Mutations in a minibinder against a bacterial antitoxin

The target is a bacterial antitoxin: MVDVDLIKKKLVQLREYKKQINEFKNITLNQYTNDWKTQRTIERTLQIMVESCLDIANHIISDSSFRLPNNSADTFRILSENKILPNKLMNELIRMVQFRNFIVHNYERIDGSIVTNILKKKLIVFDKFSLQIIKYLKFK

The starting binder is: MSKELKELAEKLFENFDISEELKEFFIEKLSKAEDIDLVQEAFDFIEEAGLKDGDEEKVKKIVLEVIQ

A model of the two together, with the target as the first chain:
Amino acid sequence: MVDVDLIKKKLVQLREYKKQINEFKNITLNQYTNDWKTQRTIERTLQIMVESCLDIANHIISDSSFRLPNNSADTFRILSENKILPNKLMNELIRMVQFRNFIVHNYERIDGSIVTNILKKKLIVFDKFSLQIIKYLKFK
Amino acid sequence: MSKELKELAEKLFENFDISEELKEFFIEKLSKAEDIDLVQEAFDFIEEAGLKDGDEEKVKKIVLEVIQ
């Protein structure tokens, strides 16, 4: 039922995006705010990474016949309810969904310090997610 | 303590310079708890031990070795 090969392919893609965004891990706020091309690259790459996590989660939910999510954040709540994600990681991913929603609404000015903090301290969330999915697929 | 948790502890101790007090604390924690999430504990432990640049990638690789 769960398409393991598809999920593994998506995890490889997420790893490549993580490698790419990691080039900006130590960008300063000043560097970020003074280069609109870099801003767009970082924001879009982070958006895609969050969307990849949601896509993987939705595949698991659908193929495992879990309850239907009410919204994007609820997707990760369902994985936590089913012991695929610990609560701490669920909450970190929900905050990433909130960030992604902010980016998608182009009419709002994003605080550059939020982006630089994500790059410096929060990219590990994507590794934790990938590891939890790999563990789930191995031991399901 | 499960086989995977023992392997995790051994690999973390081999790859990080961790005080004997923290090693004992970690072993005791893993021995007493019933519902330990291996991935979460690996990252939490190294954070407690003093995370440095590059340590996250080392933890990631160690965890992969244990769960694969």

Every structure and outcome here is computed, not measured.

The first candidate, L38F/F43V, is predicted to perform far worse against the target than the starting design. In the binder's third helix, F43 lies against target I124, K128 and L131, while L38 only grazes target K135. The variant has no reliable pose. Valine may be too small to replace the ring, though the two mutations cannot be separated.

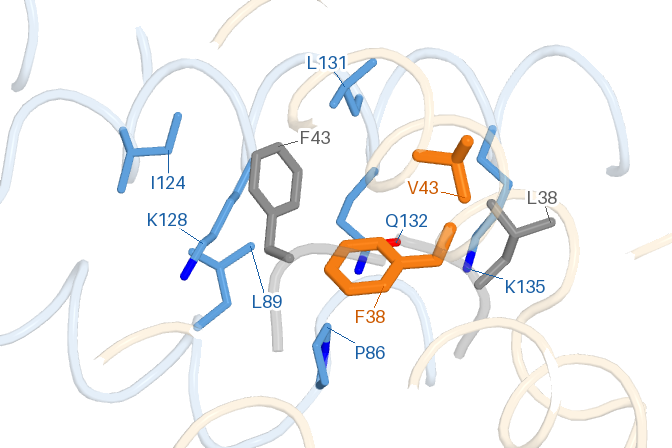
L38F/F43V overlaid on the earlier pose near target I124, K128, L131 and K135, with old side chains gray, new ones orange and target residues blue. These views use one predicted model apiece and draw its polar contacts as dashes; the text follows the consensus of the predictions, so the two can differ.

With E4K/F43D included, the binder is expected to fall far short of the starting design, which remains the current lead. Binder E4, in the first helix, has no steady target contact. F43D puts a charge where a ring covered target I124 and L131, a plausible cost, but the variant's placement is uncertain.

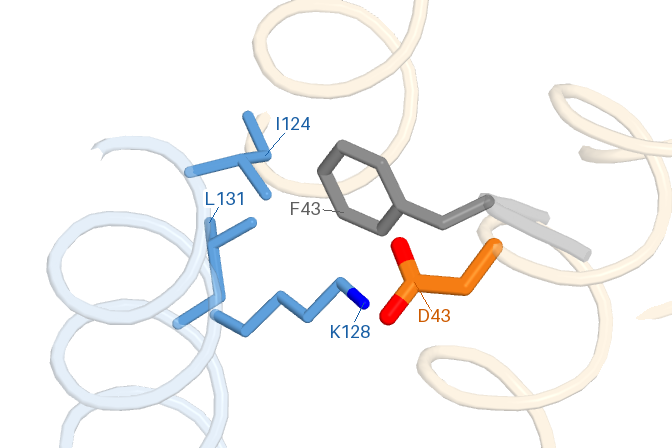
F43D overlaid on the earlier pose beside target I124, K128 and L131.

Built from the current lead, D37E/E56M is a much weaker binder in the prediction. Binder D37 touches target P86, hydrogen-bonds to Q132 and forms a salt bridge with K135, while binder E56, in the fourth helix, rests on target I124. Without a dependable new pose, the contacts do not explain the loss.

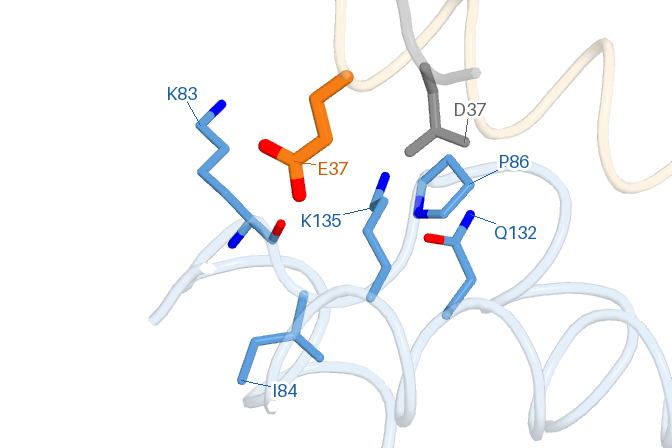
D37E overlaid on the earlier pose near target P86, Q132 and K135.

V39Y/Q68W is predicted to perform worse than the current lead. Binder V39 sits against target L131 and Q132, and the binder's terminal Q68 makes a backbone hydrogen bond to target K138. Tyrosine may crowd the space that valine fills, although neither new ring can be located with confidence.

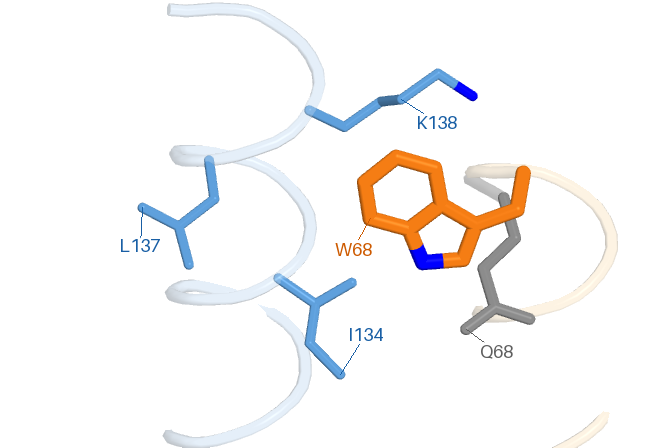
Q68W overlaid on the earlier pose beside target I134, L137 and K138.

Carrying L38F/Q40Y/E57L, the binder is expected to underperform the current lead by a wide margin. Binder Q40 leans on target K88, and binder E57 pairs with target K18 while lying near the target's like-charged D127. Leucine cannot keep that salt bridge, but with added rings at 38 and 40 and no settled pose, the cause stays open.

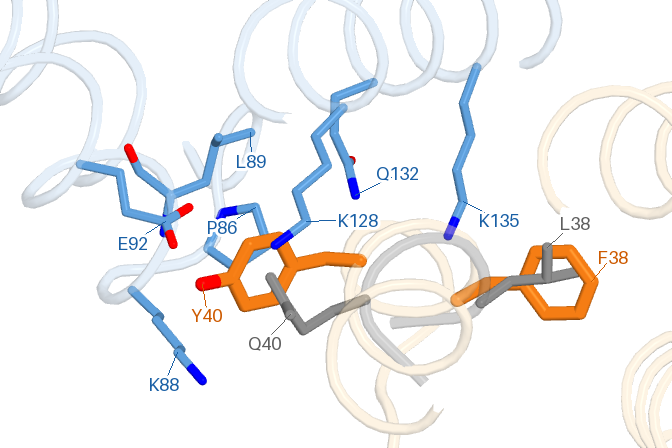
L38F/Q40Y near target P86, K88, K128 and K135.

E4F/Q40M/F43D, made from the current lead, is modelled as a far weaker binder. Methionine replaces the polar glutamine beside target K88, and binder position 4 has no steady contact to give up. No clear pose emerges. Both candidates containing F43D fare badly, which suggests that a short acid is a poor cover for target I124 and L131, though neither tests it alone.

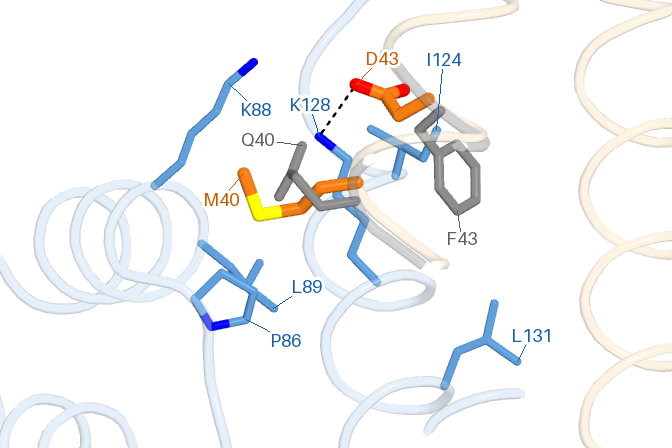
Q40M/F43D near target K88, I124, K128 and L131.

Against the target, L38A/V39L/E57K is predicted to do far worse than the current lead. It trims the binder's peripheral L38, enlarges the side chain facing target L131 and Q132, and reverses the charge facing target K18. Crowding or repulsion could contribute, though no trustworthy pose shows either.

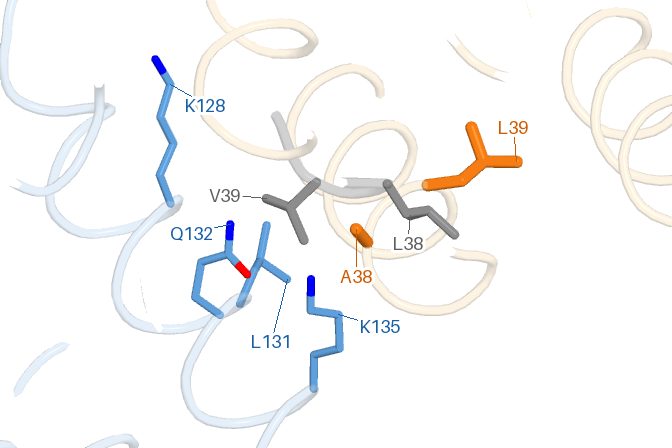
L38A/V39L overlaid on the earlier pose near target K128, L131, Q132 and K135.

With D44R/V63Y in place, the binder is expected to trail far behind the current lead. Binder D44 forms a salt bridge with target K88, so arginine would set two positive charges together. Binder V63 rests on target L131, where tyrosine would need much more room. Both explanations are tentative, since the variant cannot be placed reliably.

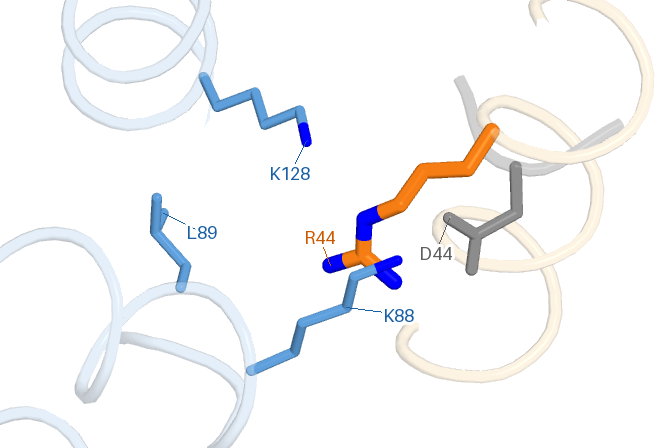
D44R overlaid on the earlier pose beside target K88, L89 and K128.

Derived from the current lead, V39L/F43E is computed to bind much more weakly. Binder V39 and F43 both touch target L131, and the mutations make one bulkier and the other charged. The new arrangement is uncertain, but glutamate, like aspartate, probably suits this hydrophobic patch poorly despite the nearby target K128.

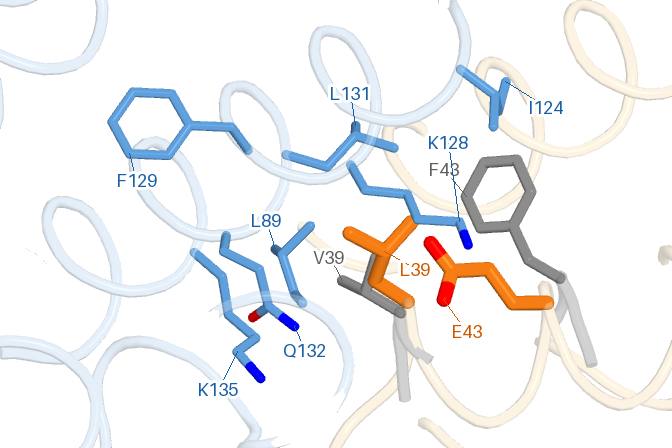
V39L/F43E overlaid on the earlier pose near target I124, K128, L131 and Q132.

I27L/F43Y/E56D is predicted to perform better than the current lead and takes its place, with all three mutations carried forward. Binder position 27, in the second helix, has no steady target contact before or after. Y43 keeps a ring against target K128 and L131, though it no longer reaches I124 in this structure. Binder D56 still rests on target I124 and now lies near the target's like-charged D127. Keeping an aromatic ring may be why 43 tolerates this change, but the contacts do not explain the gain.

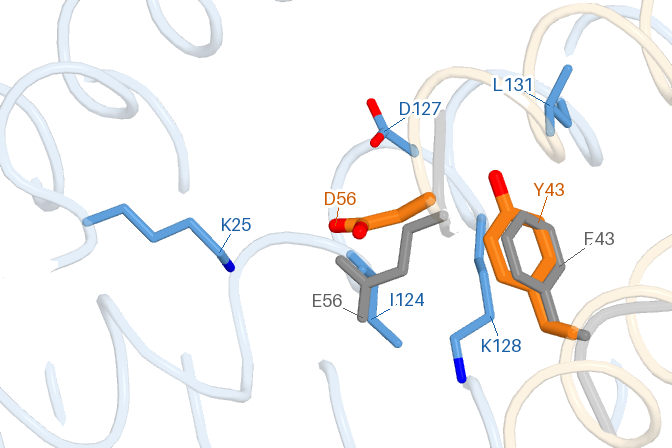
F43Y/E56D near target I124, D127, K128 and L131.

With D37E/Q40D added, the binder is expected to outbind the current lead by a large margin, and this candidate becomes the current lead. E37 gives up the bonds to target Q132 and K135 and only brushes P86. Binder D40 trades the glutamine's contact with target K88 for a salt bridge to target K128, despite sitting near target E92. Elsewhere on the third helix, binder D35 now pairs with target K135, and binder I36 gains contacts with target K83 and L85. The helix seems to settle into a better fit, though neither mutation can be credited alone.

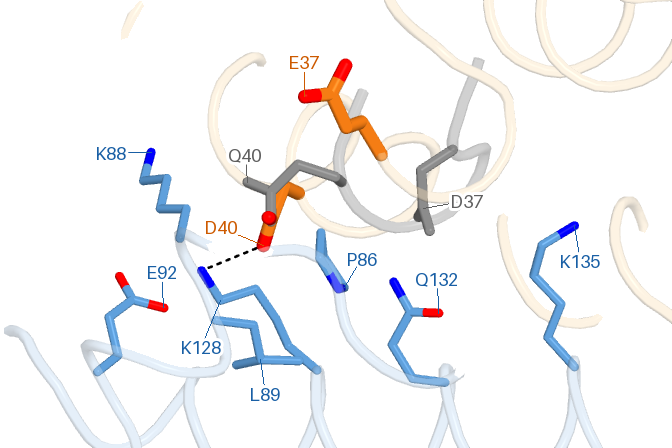
D37E/Q40D near target P86, K88, E92, K128, Q132 and K135.

Built from this new lead, I36Y/I67L is a far weaker binder in the prediction. Y36 retains the isoleucine's contacts with target K83, L85 and P86 and its backbone hydrogen bond to Q132. Binder L67 keeps target K135 and adds a backbone hydrogen bond to K138, but leaves L131 and I134. Binder K60 also loses target L131. That lost hydrophobic cover may outweigh the new contacts from binder E4 to target F139 and from binder D40 to target P86.

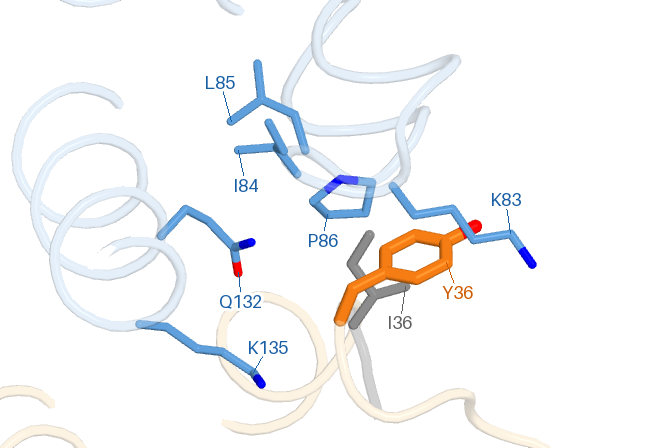
I36Y beside target K83, L85, P86 and Q132.

V39A/D44Q is predicted to perform far worse than the current lead. Binder V39 touches target K128, L131 and Q132, whereas alanine reaches only L131. Neutral Q44 loses the salt bridge to target K88 and hardly meets it. Binder D35, Y43 and D56 also lose their links to target K135, L131 and I124, respectively, suggesting that the interface loosens well beyond the mutated sites.

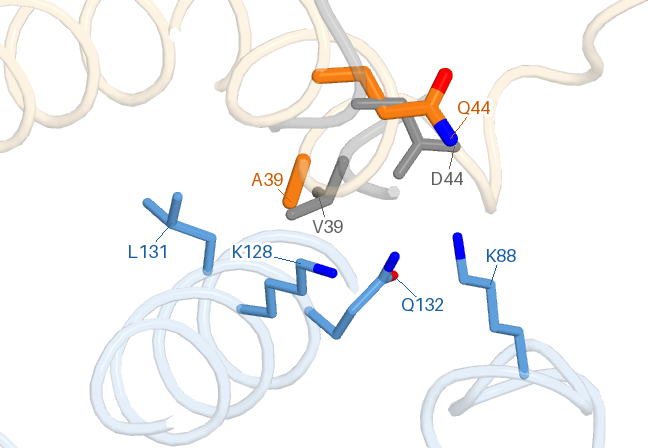
V39A/D44Q near target K88, K128, L131 and Q132.

As long as V39I/D40E is included, the binder is expected to lag far behind the current lead. Each mutation adds just one carbon, at the valine facing target L131 and at the acid paired with target K128, yet the variant has no dependable pose. This part of the third helix may have little room to spare.

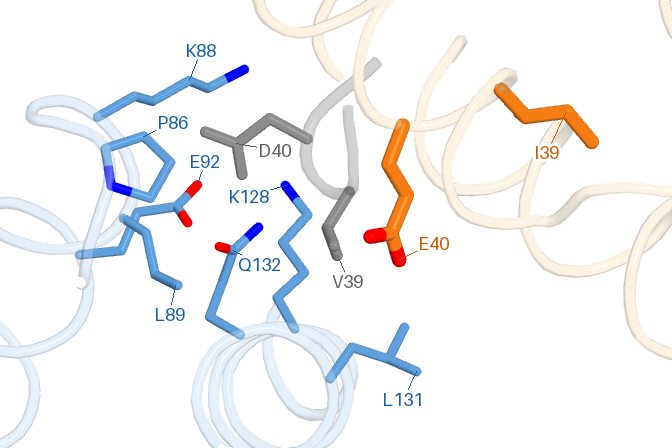
V39I/D40E near target E92, K128, L131 and Q132.

Y43L/D53W/D56N, made from the current lead, is modelled as a much weaker binder. In the lead, binder Y43 covers target I124, K128 and L131, binder D56 touches target I124 and pairs with K18, and binder D53 merely skims target K25 and N26. Losing the ring or the salt bridge could account for the drop, but the variant's placement is unresolved.

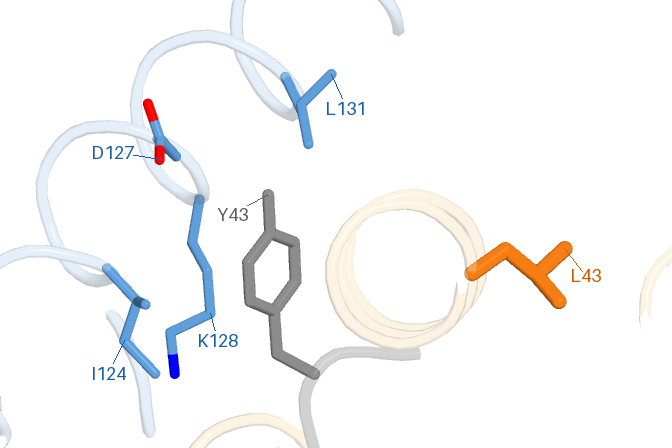
Y43L overlaid on the earlier pose beside target I124, D127, K128 and L131.

Against the target, D35L/D56L/K60A is predicted to fare far worse than the current lead. The three original side chains form salt bridges with target K135, K18 and D127, respectively, and K60 also lies against target L131. Nonpolar replacements can make none of those charge pairs, a likely reason for the loss, although there is no firm pose to confirm it.

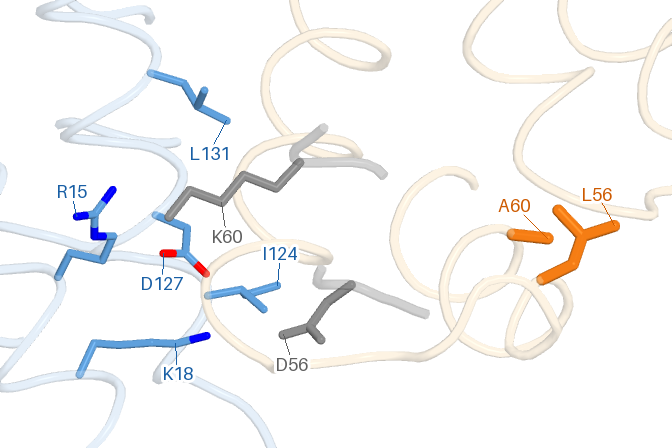
D56L/K60A overlaid on the earlier pose near target K18, I124, D127 and L131.

Carrying K60Q/I67L, the binder is expected to underperform the current lead. Q60 stays on target L131 but loses the salt bridge to D127, and binder E57 parts from target K18. Binder L67 again leaves target L131 and I134 while bonding through the backbone to K138. The repeated shift suggests that isoleucine's shape fits this surface better, though I67L is never tested alone.

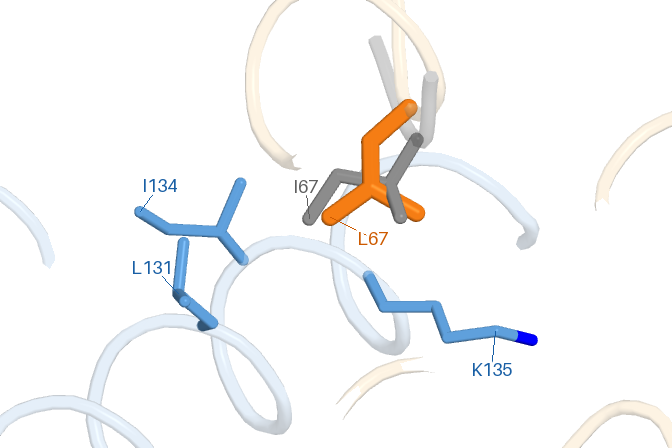
I67L beside target L131, I134 and K135.

Derived from the current lead, D44N/D56E/L64I is computed to be the weaker binder. N44 loses the salt bridge to target K88, as glutamine did. Binder E56 keeps neither target K18 nor I124 but stays near the like-charged D127, and binder I64 holds target L131 while losing I134. Binder E57 also lets go of target K18, so the loss of charge pairs probably contributes.

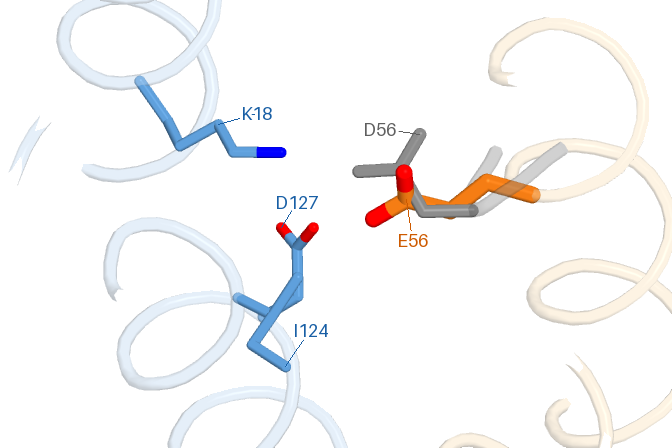
D56E beside target K18, I124 and D127.

I36W/Y43L/K60H is predicted to perform far worse than the current lead. W36 and L43 touch the same target residues as their predecessors. H60 exchanges the salt bridge to target D127 for hydrogen bonds to target R15 and D127, and binder V39 loses target K128. The missing charge pair or the missing ring at 43 may matter, but so much is preserved that the contacts explain little of so large a drop.

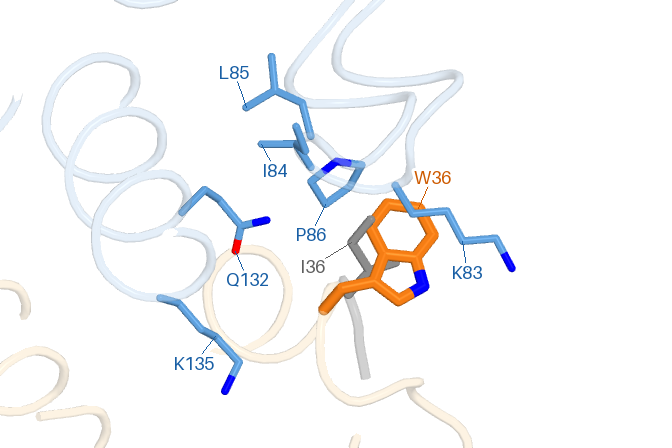
I36W beside target K83, L85, P86 and Q132.

The best design overall carries I27L/D37E/Q40D/F43Y/E56D. It is predicted to bind far better than the starting design, and its interface is modelled with confidence.

Its sequence is: MSKELKELAEKLFENFDISEELKEFFLEKLSKAEDIELVDEAYDFIEEAGLKDGDDEKVKKIVLEVIQ

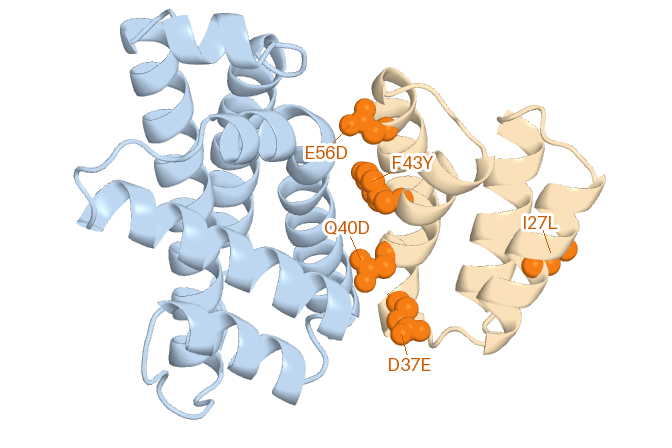
The final complex, with the target pale blue, the binder pale orange and the side chains of I27L/D37E/Q40D/F43Y/E56D as orange spheres.

The predictions favor a binder whose third and fourth helices cover the hydrophobic strip formed by target I124, L131 and I134. On the binder, that means an aromatic ring at 43, compact valines at 39 and 63, leucine at 64 and isoleucine at 67, with I36 against the target loop from K83 to P86. Around this core they favor complementary charges: binder E4 and D35 toward target K135, a short acid at 40 toward target K128, D44 toward target K88, D56 and E57 toward target K18, and K60 toward target D127.

They disfavor acidic or aliphatic residues at 43, anything larger or smaller than valine at 39, large rings at 36, leucine at 67, and neutralizing or reversing the charges at 44, 56, 57 and 60. Every candidate combines mutations, so these preferences for single positions remain inferences.